# Nanobody substitutions against a BlaI/MecI/CopY family regulator

The target was a BlaI/MecI/CopY family transcriptional regulator from Calditrichota.

Target sequence: MKHKQVLGEVELEILNIVWEKGEASVQDVVDDILRNRKTAYTSVLTMMRNLHKKGYLSYRQEGRTYIYSAAIEPDEIKHSLLKNTLEKVFKGSSVELVQHLFQSEDLSREEIAEIKKLIKEL

Starting nanobody, numbered sequentially along the chain: QVQLQESGGGLVQAGGSLKLSCTASGLISSLVEMGWFRQIARKKREFVASIILKSGTTNYLDSVKGRFIISRDDAKNTLYLQMNSLKPEDTAVYYCAARKYGYANFDESKFDYWGQGTQVTVSS

Predicted complex (target, then binder):
Amino acid sequence: MKHKQVLGEVELEILNIVWEKGEASVQDVVDDILRNRKTAYTSVLTMMRNLHKKGYLSYRQEGRTYIYSAAIEPDEIKHSLLKNTLEKVFKGSSVELVQHLFQSEDLSREEIAEIKKLIKEL
Amino acid sequence: QVQLQESGGGLVQAGGSLKLSCTASGLISSLVEMGWFRQIARKKREFVASIILKSGTTNYLDSVKGRFIISRDDAKNTLYLQMNSLKPEDTAVYYCAARKYGYANFDESKFDYWGQGTQVTVSS
């Protein structure tokens, strides 16, 4: 199943929180975001309702509380985002994308070794 | 990586009980949800029960609801399935399974790690 809409940074943040918790209420997501930055309950509520409308979240109701779960798996989003970045930023050049990844100071020596091993197994 | 090891299977008469155990080892902090599947003959593995590790929320296959109870012991990294009022149709190989992300989908393809399976046989 493909999703045509580009997700914003906050929308993806919310999806990651729901995936990592397994399920979450709006308050659960608010509490998690508040560990790093300020946010409003109503802003998160609106975004989670929009994610549901877009098909990224489903929910069940427990009393007065809506409990959200992810309706899409992480790999579907990852492939869509990677494809979009490859096409729009790297003009379809997978080699250029990989070159920039290895030039990143964020990769540890262990991660680089793991990536080299993965490439050898192709 | 995560390793799962089941135990507690066996032969039991209809109406009896068994308790299955699954011990997890390795990178278990990455896990979000654990559960049990069962496989009858050469069929696709059927979801039986799961628990979301952080919330404790459980899910059950309708036909086992009220008879089977999933639980866990965090100190021992062990998942349990208490199976009560067993029926011959519960005869299957039972698998422990785990996944790194929560989905609203319990198909076997959505679970990342699997145990070897333990046979449960319910005689009529």
């Amino acid at each position: 199943m493909k999703h045509k809409q580009v997700l914003g940074e906050v929308e993806l943040e919310i999806l990651n929180i729901v995936w990592e918790k397994g399920e979450a209420s709006v308050q659960d997501v608010v509490d998690d975001i508040l560990r790093n930055r300020k946010t409003a309950y109503t802003s998160v509520l609106t975004m989670m309702r929009n994610l549901h409308k877009k098909g990224y979240l489903s929910y069940r109701q427990e009393g007065r509380t809506y409990i959200y779960s992810a309706a899409i798996e992480p790999d579907e989003i990852k492939h869509s985002l990677l494809k979009n970045t490859l096409e729009k930023v790297f003009k379809g050049s997978s080699v250029e994308l990989v070159q920039h990844l290895f030039q990143s100071e964020d990769l540890s020596r262990e991660e680089i070794a793991e990536i080299k091993k993965l490439i050898k197994e192709l | 990586q995560v390793q799962l090891q089941e135990s507690g299977g066996g032969l039991v008469q209809a109406g009896g009980s068994l308790k299955l155990s699954c011990t997890a080892s390795g990178l278990i902090s990455s896990l979000v949800e654990m559960g049990w599947f069962r496989q009858i003959a050469r069929k696709k593995r059927e979801f039986v029960a799961s628990i979301i590790l952080k919330s404790g929320t459980t899910n059950y296959l309708d036909s086992v609801k009220g008879r089977f109870i999933i639980s866990r012991d965090d100190a021992k990294n062990t998942l349990y399935l208490q199976m009560n009022s067993l029926k011959p149709e519960d005869t299957a190989v039972y698998y422990c399974a785990a996944r790194k992300y929560g989905y609203a989908n319990f198909d076997e393809s959505k679970f990342d790690y699997w145990g070897q399976g333990t046979q449960v046989t319910v005689s009529s």

All structures and binding outcomes here were computed, not measured in an experiment.

## CDR3 position 104

Round 1 tested A104I in the nanobody, and predicted binding improved greatly over the starting design. The alanine had made only a backbone-to-backbone hydrogen bond with target A70. Isoleucine kept that bond and added packing against target S58, S69 and A71, so the larger side chain probably covered surface that a methyl group could not reach. Binder Y101 also gained a hydrogen bond and packing with target E73, and binder S55 settled against target E23. This variant became the parent, the best design so far and the base for further substitutions.

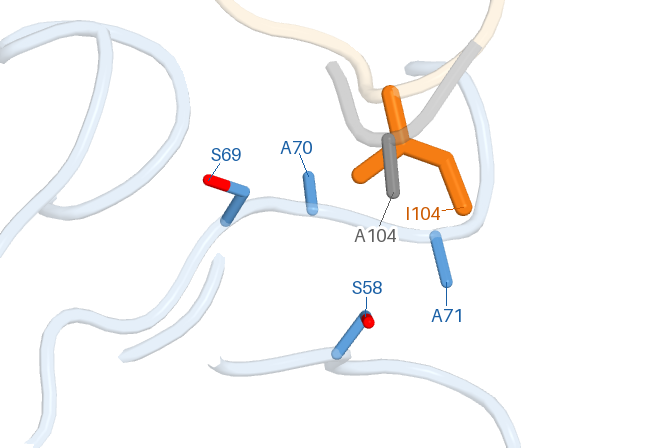
A104I beside target S58, S69, A70 and A71, with the old side chain gray, the new one orange and target residues blue. These views use one predicted model apiece and draw its polar contacts as dashes; a bond that most other predictions lack is treated as absent in the text.

## CDR2 position 52

In round 2, predicted binding after I52G was much weaker. The parent's isoleucine rested on target G22 and E23, whereas the glycine variant could not be placed reliably on the target. Removing the side chain presumably left a gap and made the loop more flexible.

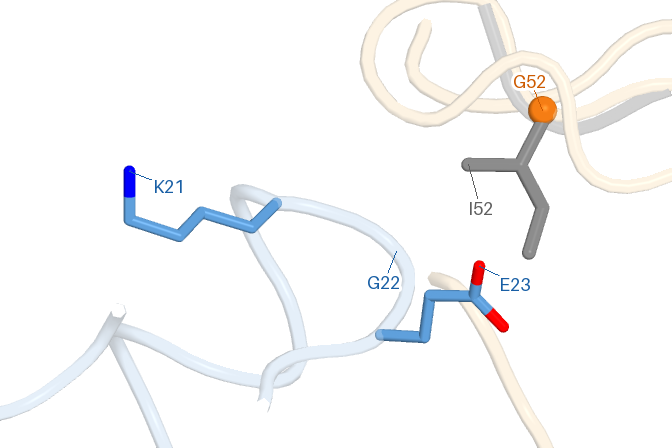
I52G overlaid on the parent's pose, near target K21, G22 and E23.

With the parent as the baseline, I52F in round 3 sharply lowered predicted affinity. No dependable complex emerged, even though phenylalanine is also hydrophobic. Together with the glycine result, this suggested that the spot over target G22 and E23 needed a particular size and shape. I52 stayed.

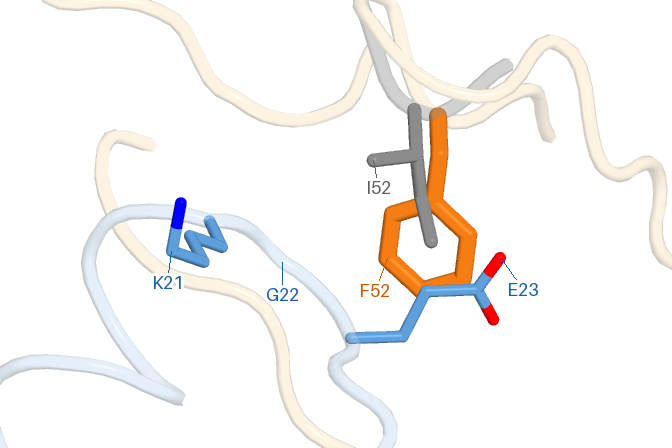
I52F near target K21, G22 and E23.

## The CDR3 loop

Round 4, Y103F, was a large step backward in predicted binding. The parent's tyrosine lay along target A70, A71, I72 and E73, and deleting just its hydroxyl left no convincing pose. That hydroxyl had no identified hydrogen bond to the target, so the contacts did not explain the loss.

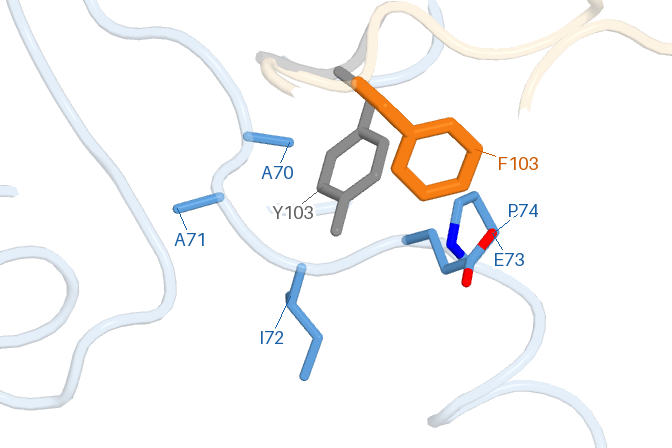
Y103F overlaid on the parent's pose, along target A70 to P74.

For the Y103I variant in round 5, the modelled interface bound far worse. Replacing the ring that lay along target A70 to E73 with a branched hydrocarbon again left the pose uncertain. Hydrophobicity alone did not seem sufficient here.

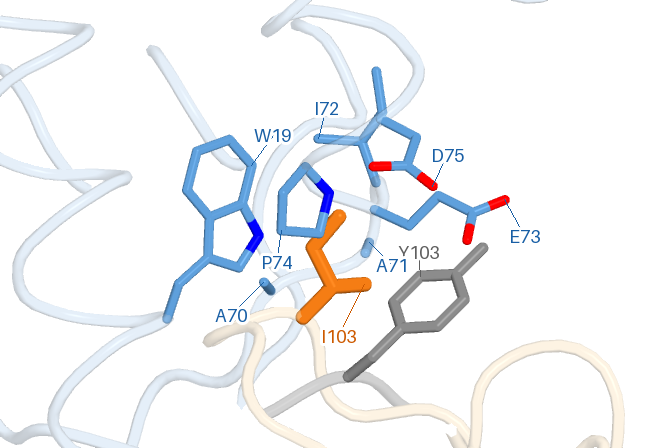
Y103I overlaid on the parent's pose, near target W19 and A70 to D75.

Round 6 tried Y103S, and predicted binding improved over the parent. Serine gave up the ring's packing and formed a hydrogen bond with target E73, while binder K110 lost its salt bridge to that glutamate. Tyrosine and serine both carry a hydroxyl, which phenylalanine and isoleucine lack, so a polar group may have mattered more than bulk beside this acidic residue. The new parent carried A104I and Y103S.

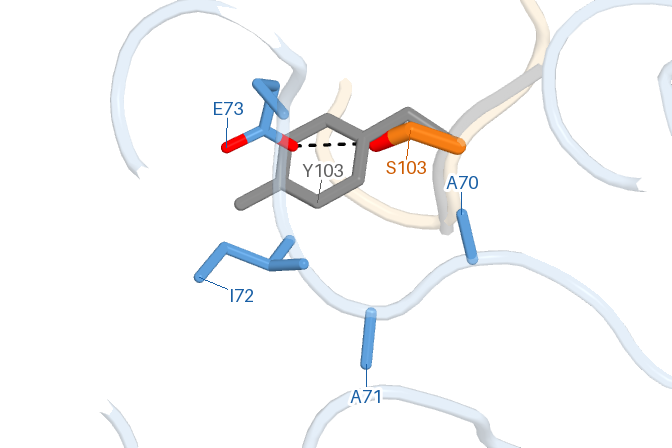
Y103S beside target A70, A71, I72 and E73.

After K110N in round 7, predicted binding was about the same. Asparagine touched target E73 as lysine had, and with the salt bridge already gone, the positive charge apparently contributed little. Binder N105 gained hydrogen bonds to target E73 and the backbone of target A71, and binder S103 packed against target A70. These extra contacts brought no clear benefit, and the parent kept K110.

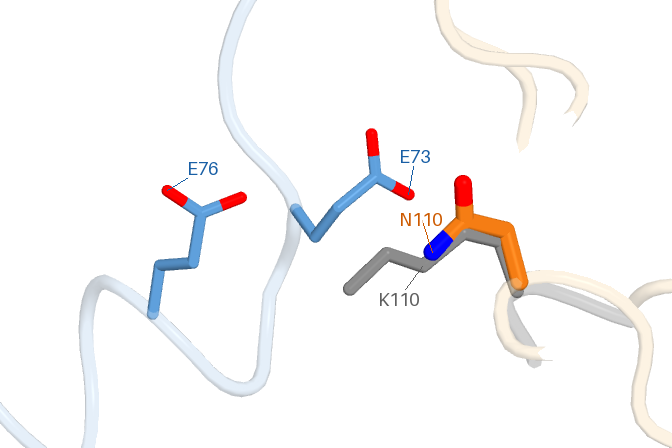
K110N near target E73 and E76.

Relative to the parent, I104G in round 8 lowered predicted affinity. The backbone hydrogen bond to target A70 survived, but the packing against target S58 and A71 disappeared, and a new contact between binder S103 and target A70 did not compensate. Isoleucine had now outperformed both alanine and glycine, which supported a role for its side chain beyond the backbone pairing.

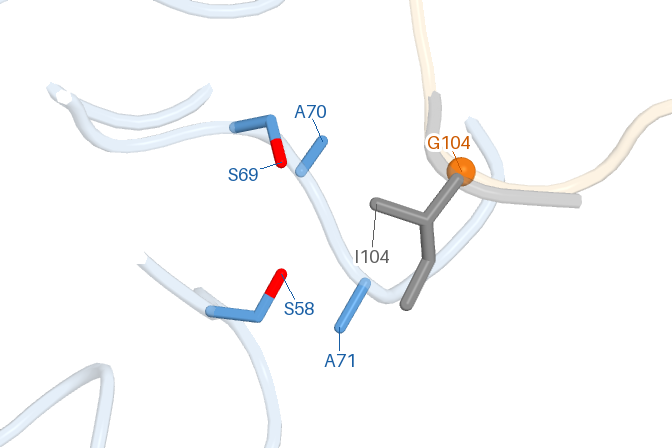
I104G beside target S58, S69, A70 and A71.

In terms of predicted binding, G102I in round 9 was a major setback. The parent's glycine made a backbone-to-backbone hydrogen bond with target W19, and the isoleucine variant had no trustworthy pose. Such a close approach may have left no room for a branched side chain, or required a backbone conformation that glycine adopts more easily.

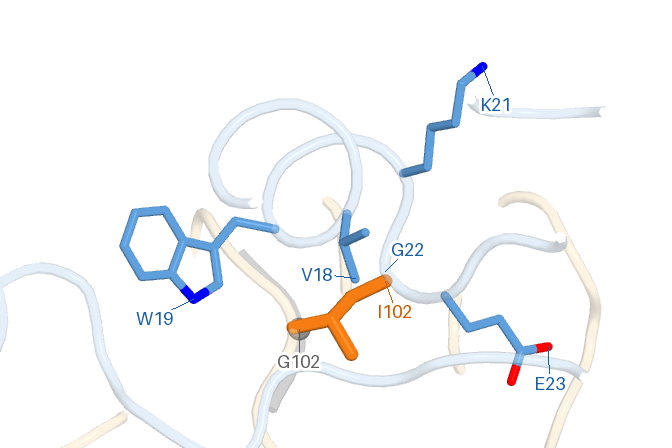
G102I overlaid on the parent's pose, near target V18, W19, K21, G22 and E23.

The Y101L variant in round 10 was predicted to bind much worse. Tyrosine had packed against target W19, E73 and P74, but with leucine the nanobody found no well-defined position. Tryptophan and proline both make good partners for an aromatic ring, and leucine probably could not reproduce that broad, flat contact.

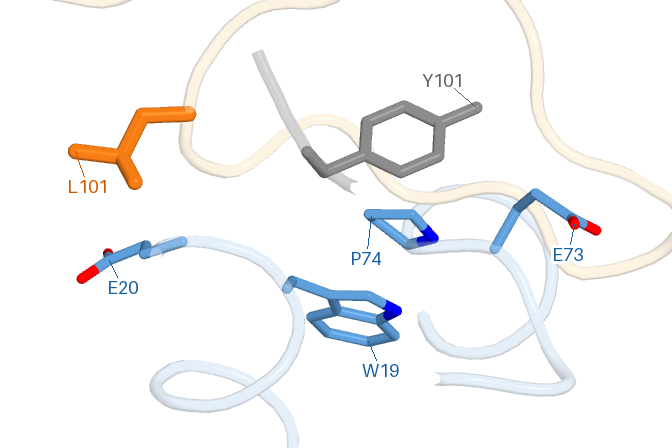
Y101L overlaid on the parent's pose, near target W19, E20, E73 and P74.

## CDR2 and CDR1 beside the target's acidic residues

Round 11 introduced T57Y in CDR2, and predicted binding weakened drastically. Threonine had packed against target E23 and hydrogen-bonded to both it and target R60. The tyrosine variant gave no reliable complex. Its hydroxyl sits much farther from the backbone, so it likely could not serve the same partners, and the ring may have crowded them.

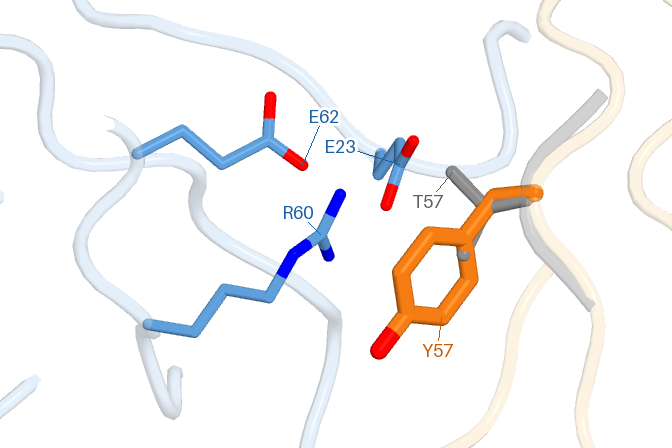
T57Y overlaid on the parent's pose, near target E23, R60 and E62.

Predicted binding after V32D, the CDR1 substitution in round 12, was far weaker. Valine had rested against target E20, and no credible pose remained with aspartate. Putting a carboxylate next to a glutamate plausibly added repulsion while removing a nonpolar contact.

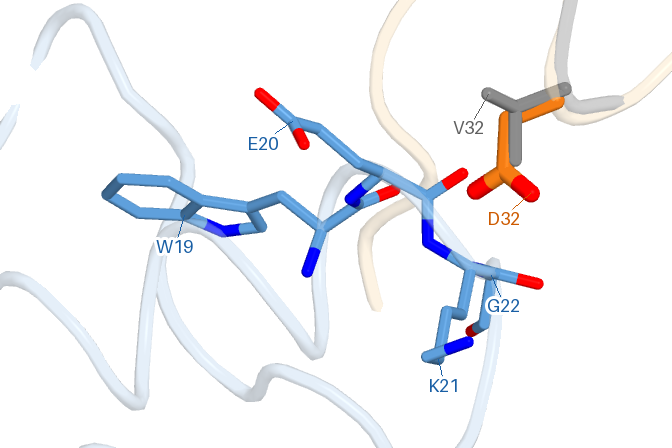
V32D overlaid on the parent's pose, near target W19, E20, K21 and G22.

## CDR3 position 105

Measured against the parent's prediction, N105G in round 13 lowered the expected affinity. Asparagine had only grazed target E73, and glycine made no consistent contact. Elsewhere, binder T57 lost its hydrogen bond to target R60, and binder Y101 and K110 stopped packing on target E73. Binder K110 did regain its salt bridge to that residue, and binder S103 touched target A70. The small direct contact hardly explained the decline, so N105 may have helped hold the loop's shape.

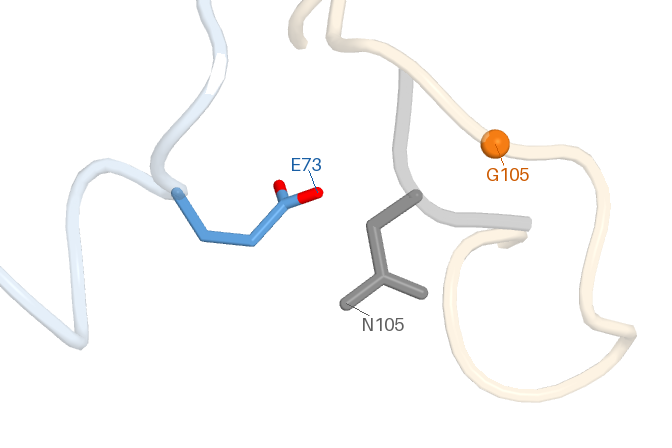
N105G near target E73.

## CDR2 around target E23

Round 14, S55D, was a large step backward in modelled binding. Serine had packed against target E23 and hydrogen-bonded to it, while the aspartate variant could not be docked with any certainty. The likely cause was that a hydrogen-bond donor had been replaced by a negative charge facing another negative charge.

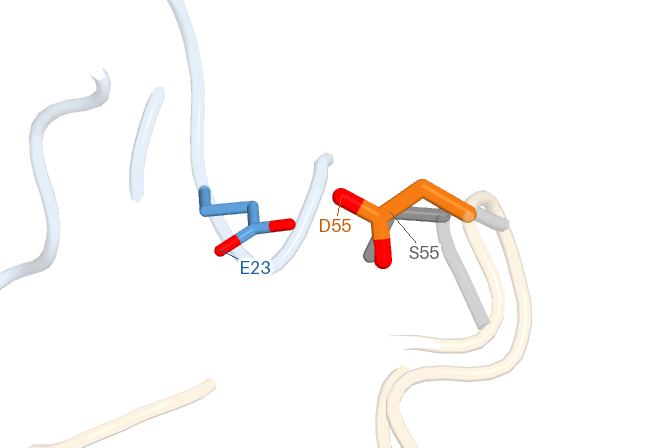
S55D overlaid on the parent's pose, beside target E23.

For T57V in round 15, the interface was predicted to bind far worse. Valine, nearly the same shape as threonine, still packed against target E23 but could not hydrogen-bond to it or to target R60. Binder I52 and S55 also lost their contacts with target E23. Read alongside T57Y, this suggested that the position needed a hydroxyl close to the backbone, which helped seat the rest of CDR2.

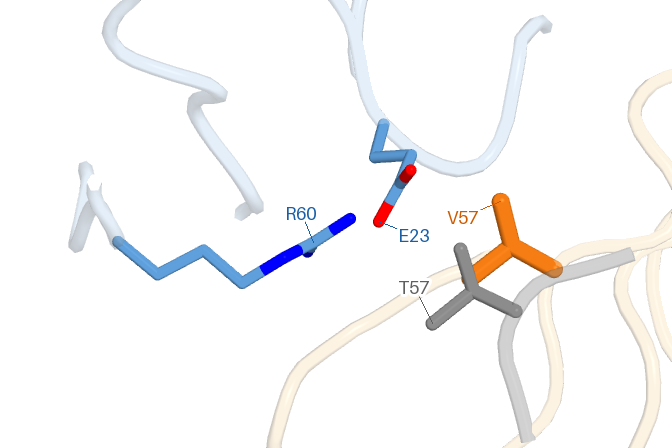
T57V beside target E23 and R60.

## CDR3 around target W19

Round 16 tested G102Y, and predicted binding weakened severely. In place of glycine's backbone hydrogen bond to target W19, there was no dependable pose at all. Aromatic bulk fared as poorly as isoleucine, consistent with a tight space or a glycine-dependent turn, although no small side chain was tried.

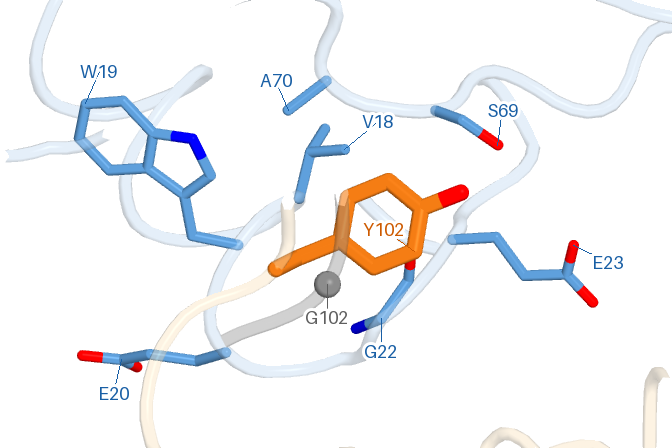
G102Y overlaid on the parent's pose, near target V18, W19, E20, G22, E23, S69 and A70.

After Y101T in round 17, predicted binding was much weaker. Losing the ring that spanned target W19, E73 and P74 left the complex poorly defined. Neither threonine's hydroxyl nor leucine's hydrocarbon had stood in for tyrosine, pointing to a need for the ring's reach and shape.

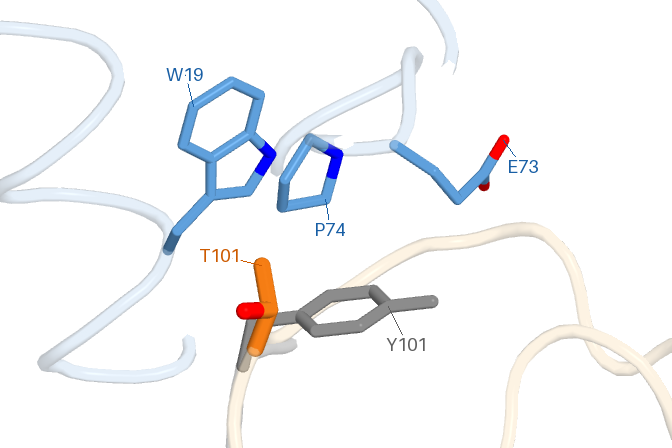
Y101T overlaid on the parent's pose, near target W19, E73 and P74.

## The interface as a whole

The best design overall was the round 6 parent, carrying A104I and Y103S. It was predicted to bind far better than the starting nanobody, with moderate confidence in the modelled interface.

Final sequence: QVQLQESGGGLVQAGGSLKLSCTASGLISSLVEMGWFRQIARKKREFVASIILKSGTTNYLDSVKGRFIISRDDAKNTLYLQMNSLKPEDTAVYYCAARKYGSINFDESKFDYWGQGTQVTVSS

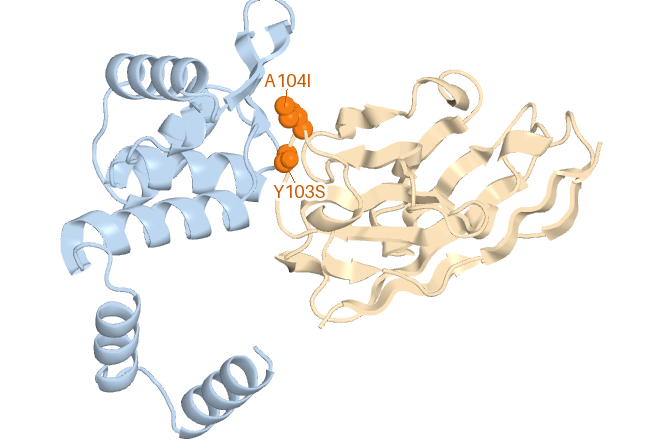
The final complex, with the target pale blue, the binder pale orange and the side chains changed by A104I and Y103S as orange spheres.

In CDR3, the predictions favored aromatic Y101 against target W19 and P74, and G102 where the backbone bonded to target W19. They preferred a small hydroxyl at binder 103 for target E73, and a substantial hydrophobic side chain at binder 104 to cover target S58 and A71 beside the backbone bond to target A70. Asparagine did better than glycine at binder 105, while binder 110 accepted either lysine or asparagine.

In the other loops, the predictions favored aliphatic I52 over target G22 and E23, short hydroxyls at binder 55 and 57 for target E23 (the latter also reaching target R60), and V32 against target E20. Binder K54 sat near the like-charged target K21, but no substitution there was tested.

The changes to avoid, by these predictions, were acidic side chains facing target E20 or E23, bulk at binder 102, a large ring at 52 or 57, purely nonpolar residues at 57 or 103, and trimming the side chains at 52, 101 or 104.